Target, DUF5659 domain-containing protein from a candidate-phylum bacterium: MQAENSDYDNGYFTSSELSLCAALITLGFPLYSLDKTNPQKAVFVFKYTPDLDKTIEEFWSKQLRIEPISFFEAQRFVKSRIYGG

Starting binder, a nanobody numbered sequentially along its chain: QVQLVESGGGLVQPRGSLRLSCAASGFTSSILYMSWYRQAPGKEREMVSTILISGGGTNYSDSVKGRFTISRDNAKNTVYLHMNSLKPEDTAVYYCNAFGRYGDPWGQGTQVTVSS

Here is the predicted structure of the unmutated complex.
């Protein structure tokens, strides 16, 4: 778990946590941008909303419920964007 | 590898309804989700709604919740935005966007104008 790789900044949420980002995407939060300037550490950017913040809290407290095939698929797509890039 | 074409924009009266379409073509199996964004003159582009293509999860901005509905037709590789109870502040160019394995293409946009 790498919660320290996440930050809130000026209306955006950023994170390098792949599983968190895949979960957000699976629940319909679109990626605002993907920063691959450092190839060893991709940074995912989401537009901040209160619903996003609540979802992030549920993820870390193990309260989030996600359809598992959709989550696995989102992880595959996210990895493809990082690795292919 | 994926092309997106929006259609259905136009002039509509307040409280009216409109349906936008975004047809995807090319390597559509590479798409994870599609989104509608909009941009009014002098404003930043903002997310309106997002739908997962295979899982069906949806999300909406607060400004459109209860008025807009996003849906998909898998057979046509098309995503729709059903807009109801339209307001002058909904006037914008609406863009379709996809996120997928090989990129996140954008359509050219379609104008929606809600007349006063």
């Amino acid at each position: 778990m790498q919660a320290e790789n996440s930050d809130y900044d000026n209306g955006y949420f950023t994170s390098s946590e792949l599983s968190l980002c895949a979960a957000l995407i699976t629940l319909g939060f679109p990626l605002y941008s993907l920063d691959k300037t450092n190839p060893q550490k991709a940074v995912f950017v989401f537009k901040y909303t209160p619903d996003l913040d609540k979802t992030i809290e549920e993820f870390w407290s193990k309260q989030l419920r996600i359809e598992p095939i959709s989550f696995f698929e989102a992880q595959r797509f996210v990895k493809s964007r990082i690795y292919g890039g | 590898q994926v092309q997106l074409v929006e259609s259905g924009g136009g002039l509509v009266q307040p409280r009216g309804s409109l349906r936008l379409s975004c047809a995807a073509s090319g390597f559509t199996s590479s798409i994870l989700y599609m989104s509608w964004y909009r941009q009014a003159p002098g404003k930043e582009r903002e997310m309106v709604s997002t739908i997962l293509i295979s899982g069906g999860g949806t999300n909406y901005s607060d400004s459109v919740k209860g008025r807009f509905t996003i849906s998909r037709d898998n057979a046509k590789n098309t995503v729709y935005l059903h807009m109801n109870s339209l307001k002058p502040e909904d006037t914008a160019v609406y863009y379709c966007n996809a996120f997928g394995r090989y990129g996140d293409p954008w359509g050219q946009g379609t104008q929606v104008t809600v007349s006063s």

Everything below is computed: the interfaces were generated by a model, and the binding effects were predicted by scoring them, so neither the structures nor the outcomes have been measured.

## Round 1: L32T

The first replacement, L32T, was made in CDR1 of the starting design, which served as the first parent. It was predicted to be severely damaging, so the parent stayed as it was. In the parent, L32 of the binder lay against I25, E73, A74 and F77 of the target, all of them helix residues. With threonine there, the model could not place the side chain with any confidence, so no new contacts can be read. A likely reason is that threonine is smaller and more polar than leucine and offers less greasy surface to bury against I25, A74 and F77.

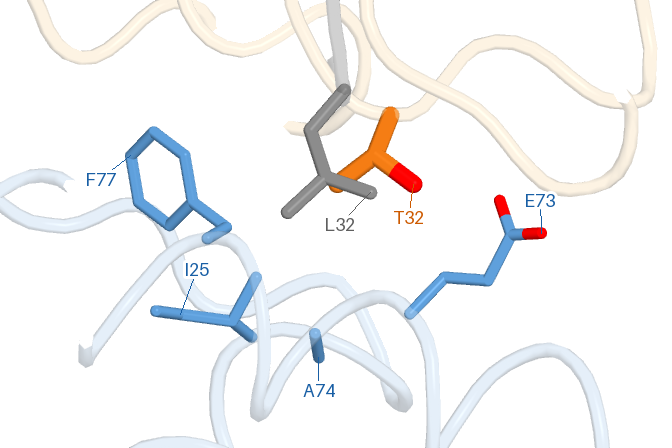
L32T in close-up, with the old side chain in gray, the new one in orange and target residues I25, E73, A74 and F77 in blue. Here and below, any dashes link polar atoms that lie close in one sampled model; the text goes by what most predictions agree on, which may be fewer bonds.

## Round 2: Y33L

The next replacement was Y33L, at the neighboring CDR1 position. By the score it was far inferior to the parent, which was kept. Y33 had been doing two jobs: its ring lay against I25 and P30 of the target, and its side chain hydrogen-bonded to the backbone of L31, in the target's loop. The leucine had no reliable modelled position. Leucine can still supply greasy contact, but it has no polar group, so the loss of the hydrogen bond probably contributed to the result.

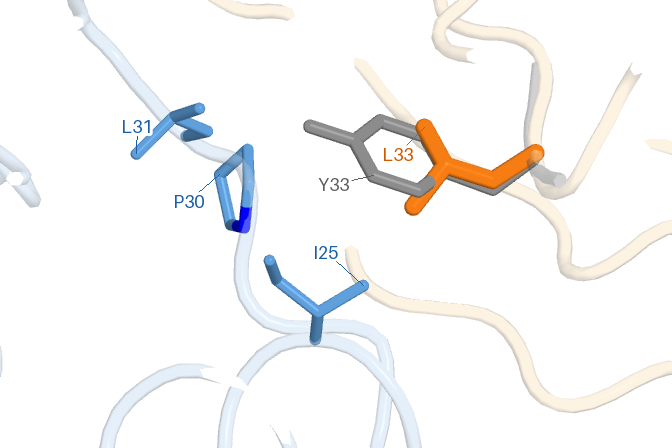
Y33L in close-up, with target residues I25, P30 and L31.

## Round 3: L32Y and G103Q

This round combined two replacements, L32Y in CDR1 and G103Q in CDR3. The pair was expected to be a much weaker binder than the parent, and it was not carried forward. L32 had the same helix contacts as before, with I25, E73, A74 and F77, while G103 made only marginal contact with R81 of the target. Neither new side chain was positioned with confidence. Tyrosine is much bulkier than leucine and may not fit the space that L32 filled, but G103Q changed at the same time, so the loss cannot be assigned to either replacement.

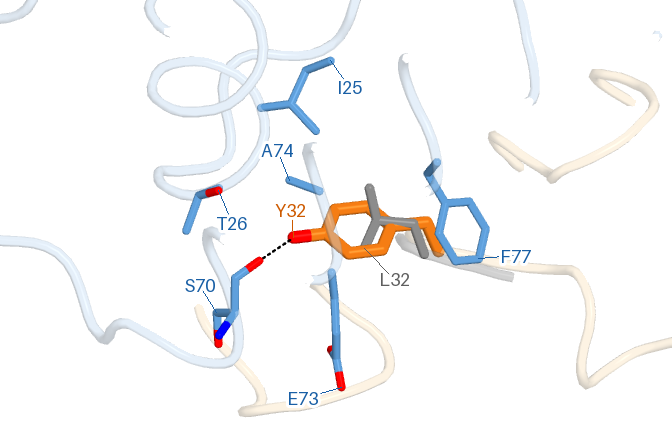
L32Y in close-up, with target residues including I25, E73, A74 and F77.

## Round 4: L32N and Y102S

Here L32N in CDR1 was paired with Y102S in CDR3. The double variant was computed to be strongly unfavorable, and the parent was retained. L32 was the residue with the substantial contacts, against I25, E73, A74 and F77; Y102 only grazed R81. The model gave no dependable placement for either replacement. Asparagine carries a polar amide where leucine had a hydrocarbon side chain, which probably suits the greasy part of this surface poorly. How much Y102S added is unknown.

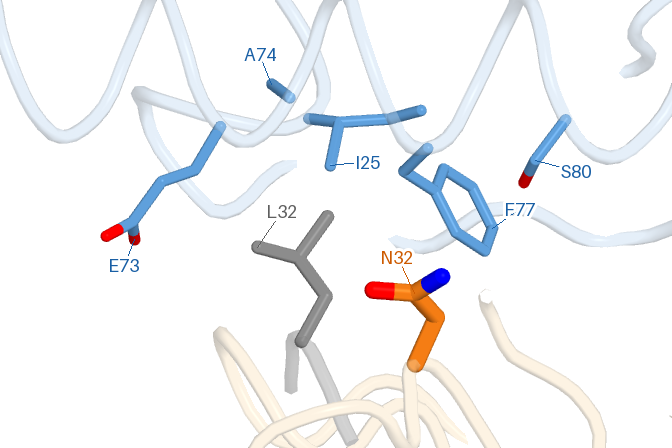
L32N in close-up, with target residues including I25, E73, A74 and F77.

## Round 5: F99Y and G103F

Both replacements in this round, F99Y and G103F, fell in CDR3. Together they were predicted to be far worse than the parent, which did not change. In the parent, F99 lay against L31, in the target's loop, and R81, on its helix, while G103 was at the edge of contact with R81. Neither new side chain settled into a trustworthy position. F99Y keeps the aromatic ring and adds a hydroxyl, whereas G103F puts a large side chain where there had been none. Crowding near R81 is one possible cause, but the contacts cannot separate the two effects.

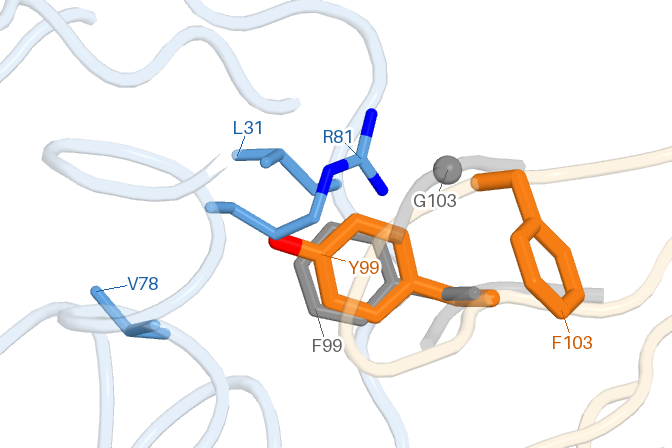
F99Y and G103F in close-up, with target residues L31, V78 and R81.

## Round 6: F99R and G103E

The same two CDR3 positions changed again, this time as F99R and G103E. The pair ranked far below the parent by the score and was dropped. The contacts at stake were again those of F99 with L31 and R81, plus the slight touch between G103 and R81. Neither replacement was confidently placed. F99R would bring a positive charge toward the positive R81, so repulsion is a reasonable inference. The negative charge of G103E might have been expected to offset this, yet the pair as a whole still lost heavily.

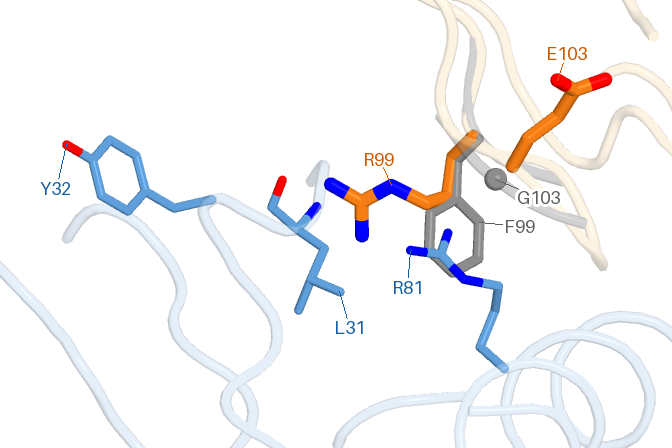
F99R and G103E laid onto the earlier design's pose, with target residues L31, Y32 and R81.

## Round 7: L52I and S54R

This round moved to CDR2, with L52I and S54R made together. The pair was predicted to be damaging, though less drastically than the variants before it, and the parent stayed in place. The modelled contacts looked respectable. I52 still lay against T26 of the target, as L52 had, and the hydrogen bond from S54 to E73 became a salt bridge between R54 and E73. On paper that is a gain in charge pairing, so the listed contacts do not explain the decline. A new salt bridge, it seems, does not guarantee a better score.

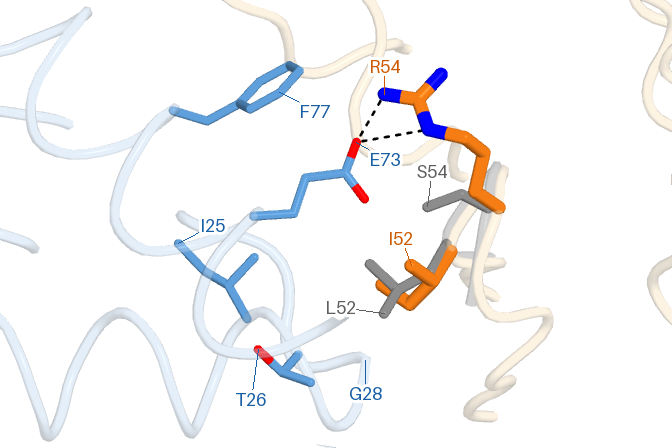
L52I and S54R in close-up, with target residues including T26 and E73.

## Round 8: G57I and Y102D

G57I in CDR2 was combined with Y102D in CDR3. The pair was superior by the score, and the design carrying both replacements became the new parent. G57, having no side chain, had made no steady contact with the target; I57 lay against L27, at the end of a target helix. Position 102 only brushed R81 both before and after. The new greasy contact with L27 is the clearest visible gain and a plausible reason for the improvement. Still, Y102D placed a negative charge near the positive R81, and since neither replacement was tried alone, the credit must be shared.

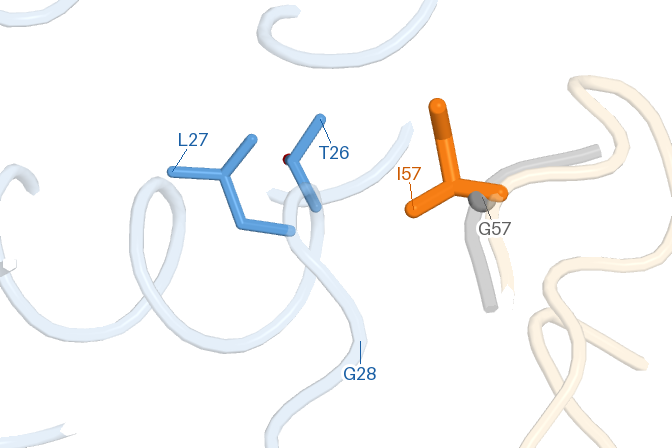
G57I in close-up, with target residues T26, L27 and G28.

## Round 9: L52N

Made in the new parent, L52N was a single replacement in CDR2. It was expected to be a much weaker binder, so the parent was unchanged. L52 had lain against T26 on the target's helix, and the asparagine could not be positioned reliably. The two side chains are similar in size, but one is greasy and the other polar, which suggests that this spot favors a hydrocarbon side chain.

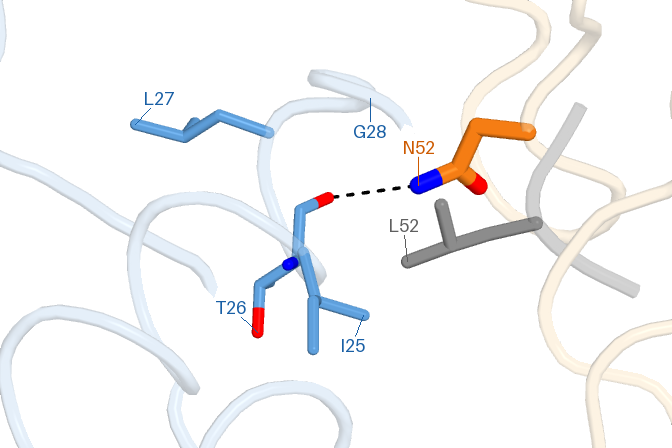
L52N in close-up, with target residues I25, T26, L27 and G28.

## Round 10: S54D and I57M

Two CDR2 replacements came together here: S54D, and I57M at the position altered in round 8. The pair was computed to be unfavorable, by a plain rather than a drastic margin, and the parent was kept. M57 still lay against L27, as I57 had. At position 54 the hydrogen bond to E73 disappeared, leaving D54 with only a slight touch on S70 of the target, and L32 lost its contact with E73 as well. Aspartate and E73 are both negative, so repulsion between them is a likely contributor, although I57M may also have played a part.

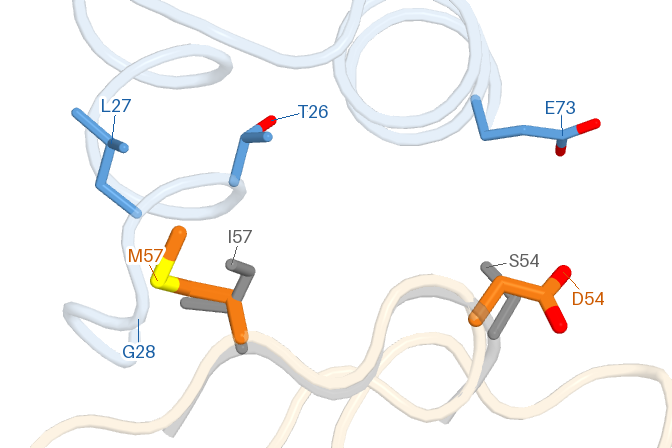
S54D and I57M in close-up, with target residues T26, L27, G28 and E73.

## Round 11: I31W and F99D

I31W in CDR1 was paired with F99D in CDR3. This combination was predicted to be severely damaging, and the parent held its place. I31 had made only a faint contact with F77, whereas F99 had lain against L31 and R81. The model was unsure where either new side chain should go. Aspartate could in principle attract R81, but it has none of the broad greasy surface that phenylalanine offered to L31, and that may have mattered more. The effect of I31W cannot be separated out.

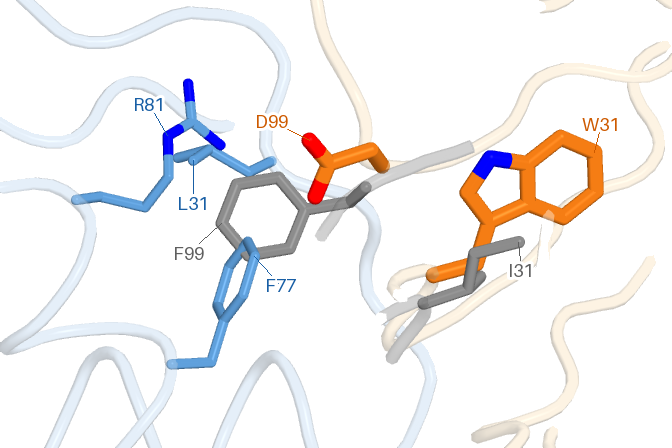
I31W and F99D in close-up, with target residues L31, F77 and R81.

## Round 12: M34V

M34V was a single replacement in CDR1, at a residue with no steady target contact. It was predicted to be advantageous, and the design with V34 became the parent. V34 did not touch the target either, so any benefit had to be indirect. Elsewhere, E44 in the binder's framework gained a salt bridge with K47, on a strand of the target, while S54 lost its hydrogen bond to E73. One possibility is that the smaller valine slightly altered how the loops sat, but the contacts do not show this directly.

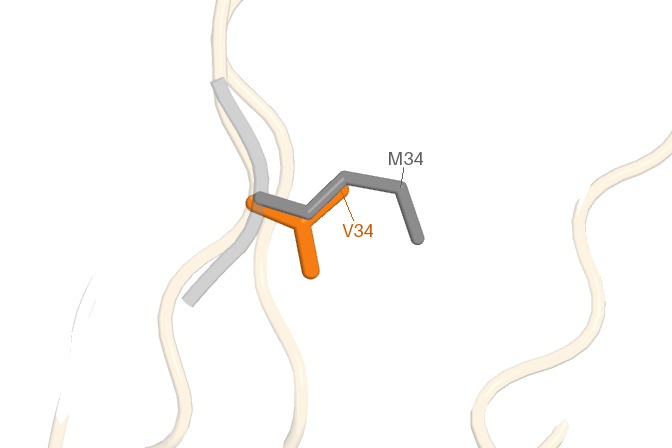
M34V in close-up, with no target residue close enough to be drawn.

## Round 13: Y33K

Y33K returned to the CDR1 tyrosine. It was far inferior by the score and was not carried forward. Y33 was still lying against I25 and P30 and still hydrogen-bonded through its side chain to the backbone of L31. The lysine had no confident position. Lysine can form hydrogen bonds, but it brings a positive charge and no aromatic ring to a spot bordered by isoleucine and proline, which is probably a poor match.

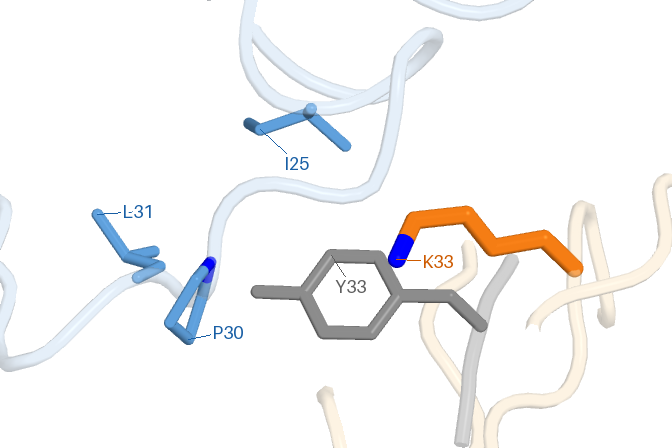
Y33K in close-up, with target residues I25, P30 and L31.

## Round 14: Y33F

Y33F was the gentlest change tried at this position, since it removes only the hydroxyl. Even so, it was expected to be a much weaker binder, and the parent remained. The ring that had met I25 and P30 was kept, but the group that allowed the side chain to hydrogen-bond to the backbone of L31 was gone. The model no longer placed residue 33 with confidence. The inference is that the ring alone is not enough here and that the hydroxyl matters too.

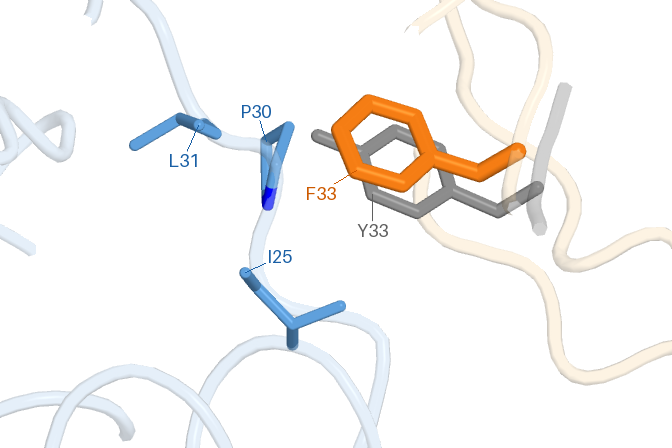
Y33F in close-up, with target residues I25, P30 and L31.

## Round 15: L32I

L32I exchanged one greasy side chain for another of the same size. It was computed to be strongly unfavorable, and the parent was left alone. In this parent L32 lay against E73, A74 and F77. The isoleucine was not reliably placed. Greasiness and size are nearly identical in the two residues, so neither can account for the loss. What differs is the branching, which sits closer to the backbone in isoleucine, and the site may be sensitive to that shape.

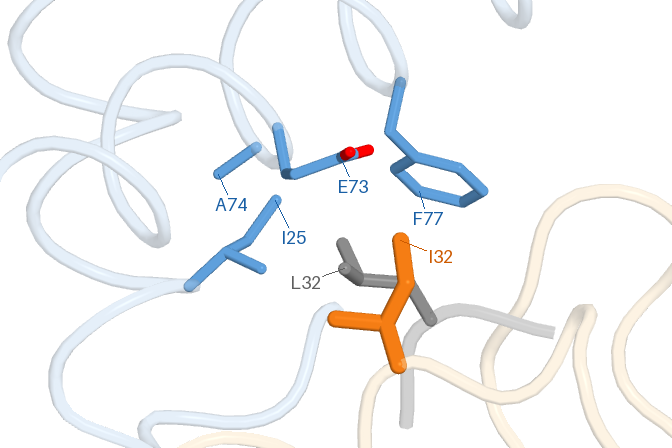
L32I in close-up, with target residues I25, E73, A74 and F77.

## Round 16: L32P and Y33H

Both key CDR1 neighbors changed at once, as L32P and Y33H. The double variant was predicted to be far worse than the parent, which stayed. At stake were the contacts of L32 with E73, A74 and F77, and those of Y33 with I25, P30 and the backbone of L31. Neither replacement had a dependable position. Proline restricts the backbone and may have disturbed the loop, but with both positions altered the damage cannot be divided between them.

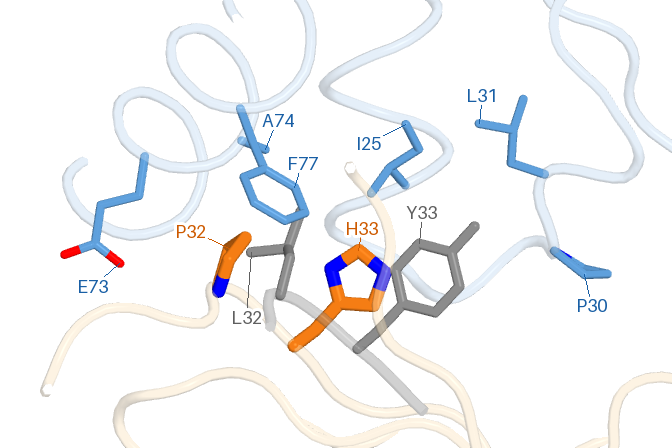
L32P and Y33H in close-up, with target residues I25, P30, L31, E73, A74 and F77.

## Round 17: S35D and S54A

S35D in CDR1 was made together with S54A in CDR2. By the score the pair was far inferior, and the parent was kept. Both serines had been minor players in this parent: S35 barely reached P30, and S54 was only just in touch with E73. Neither new side chain was modelled with confidence. So large a drop is not explained by the small contacts lost. S35D does introduce a charge beside a proline, which may be unwelcome, but that remains a guess.

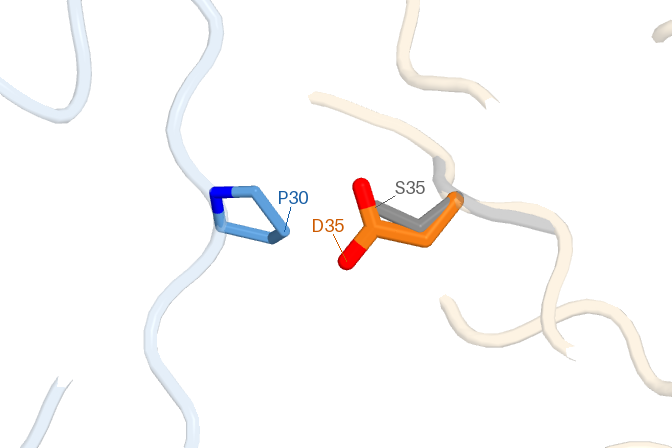
S35D laid onto the earlier design's pose, with target residue P30.

## Round 18: L52Q

L52Q was another single replacement at the CDR2 leucine. It was expected to be a much weaker binder and was not adopted. This time the model did find a clear contact: Q52 hydrogen-bonded through its side chain to the backbone of I25. In exchange, the contact of L52 with T26 was lost. The new hydrogen bond evidently did not compensate in the prediction, perhaps because a polar amide replaced greasy surface.

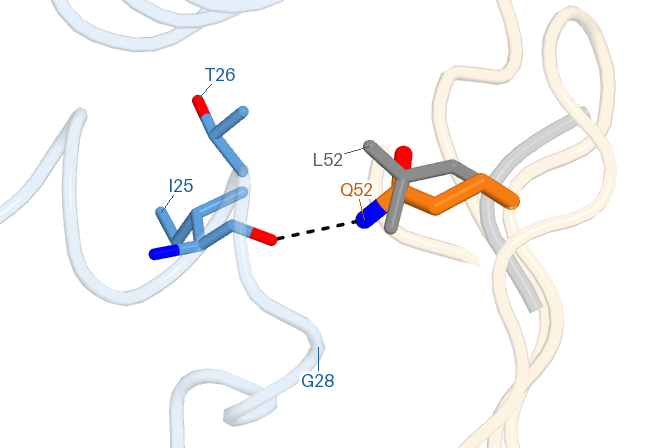
L52Q in close-up, with target residues I25, T26 and G28.

## Round 19: F99L

F99L tested the CDR3 phenylalanine on its own. It was predicted to be damaging, by a plain margin, and the parent was retained. F99 had lain against L31 and R81; L99 lay against F77 instead. There were apparent gains elsewhere, as L32 regained I25, S54 regained its hydrogen bond to E73, and R101 was no longer close to the like-charged R76. These did not rescue the score. Leucine is greasy but lacks the flat aromatic ring, which may be what suits the place between L31 and R81.

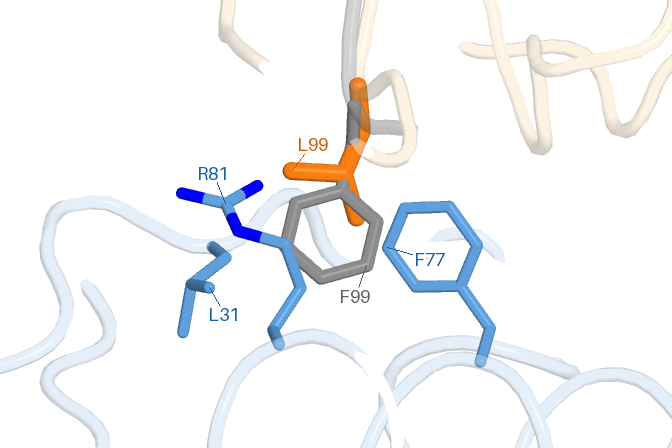
F99L in close-up, with target residues L31, F77 and R81.

## Where the rounds ended

The best design overall was the parent set in round 12, which carries G57I, Y102D and M34V. It was predicted to be a far stronger binder than the starting design, though the model was only moderately confident in its interface.

Final design: QVQLVESGGGLVQPRGSLRLSCAASGFTSSILYVSWYRQAPGKEREMVSTILISGGITNYSDSVKGRFTISRDNAKNTVYLHMNSLKPEDTAVYYCNAFGRDGDPWGQGTQVTVSS

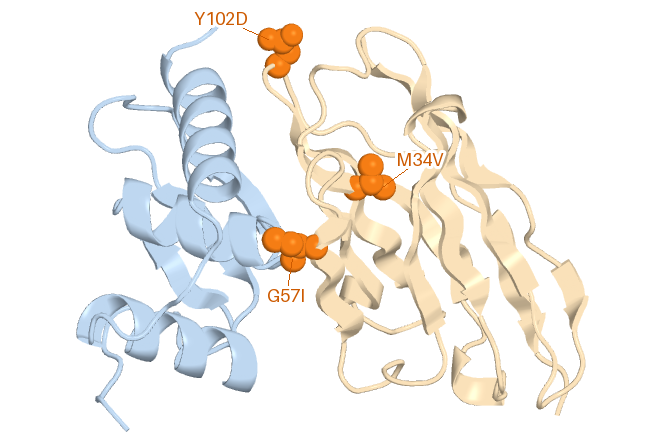
The whole final complex, with the target in pale blue, the binder in pale orange and the side chains that differ from the start as orange spheres.

## What this target wants from a binder

The predictions favor a binder that sets a few closely fitted side chains against the target's helices and the loop from G28 to L31. Position 32 carries much of this, and leucine is the only residue that held up there. Threonine and isoleucine failed on their own, while tyrosine, asparagine and proline failed in company, so shape seems to matter as well as greasiness. Position 33 wants tyrosine, with both its ring and its hydroxyl: leucine, lysine and phenylalanine each lost heavily alone.

Position 52 favors a greasy side chain against T26. Asparagine and glutamine were strongly unfavorable; isoleucine kept the contact, but its pair with S54R still lost, so leucine is the safer choice. Position 99 favors phenylalanine, facing L31 and R81. Leucine alone was worse, and tyrosine, arginine and aspartate all appeared in heavily losing pairs.

Position 57 is where filling empty space seemed to pay, with isoleucine reaching L27, although that gain was shared with Y102D. Position 34 shows that a residue away from the target can still shift the prediction.

Charge deserves care. The final model pairs K65 with D51, D104 with R81, and E44 with K47, but none of these pairs was tested by replacement. At position 54, neither the added salt bridge of arginine nor the negative charge of aspartate came with an improvement, and both were tried only in pairs. It is best to avoid polar replacements at 32 and 52, to avoid trading away the ring at 33 or 99, and not to assume that one new hydrogen bond or salt bridge will repay a lost fit.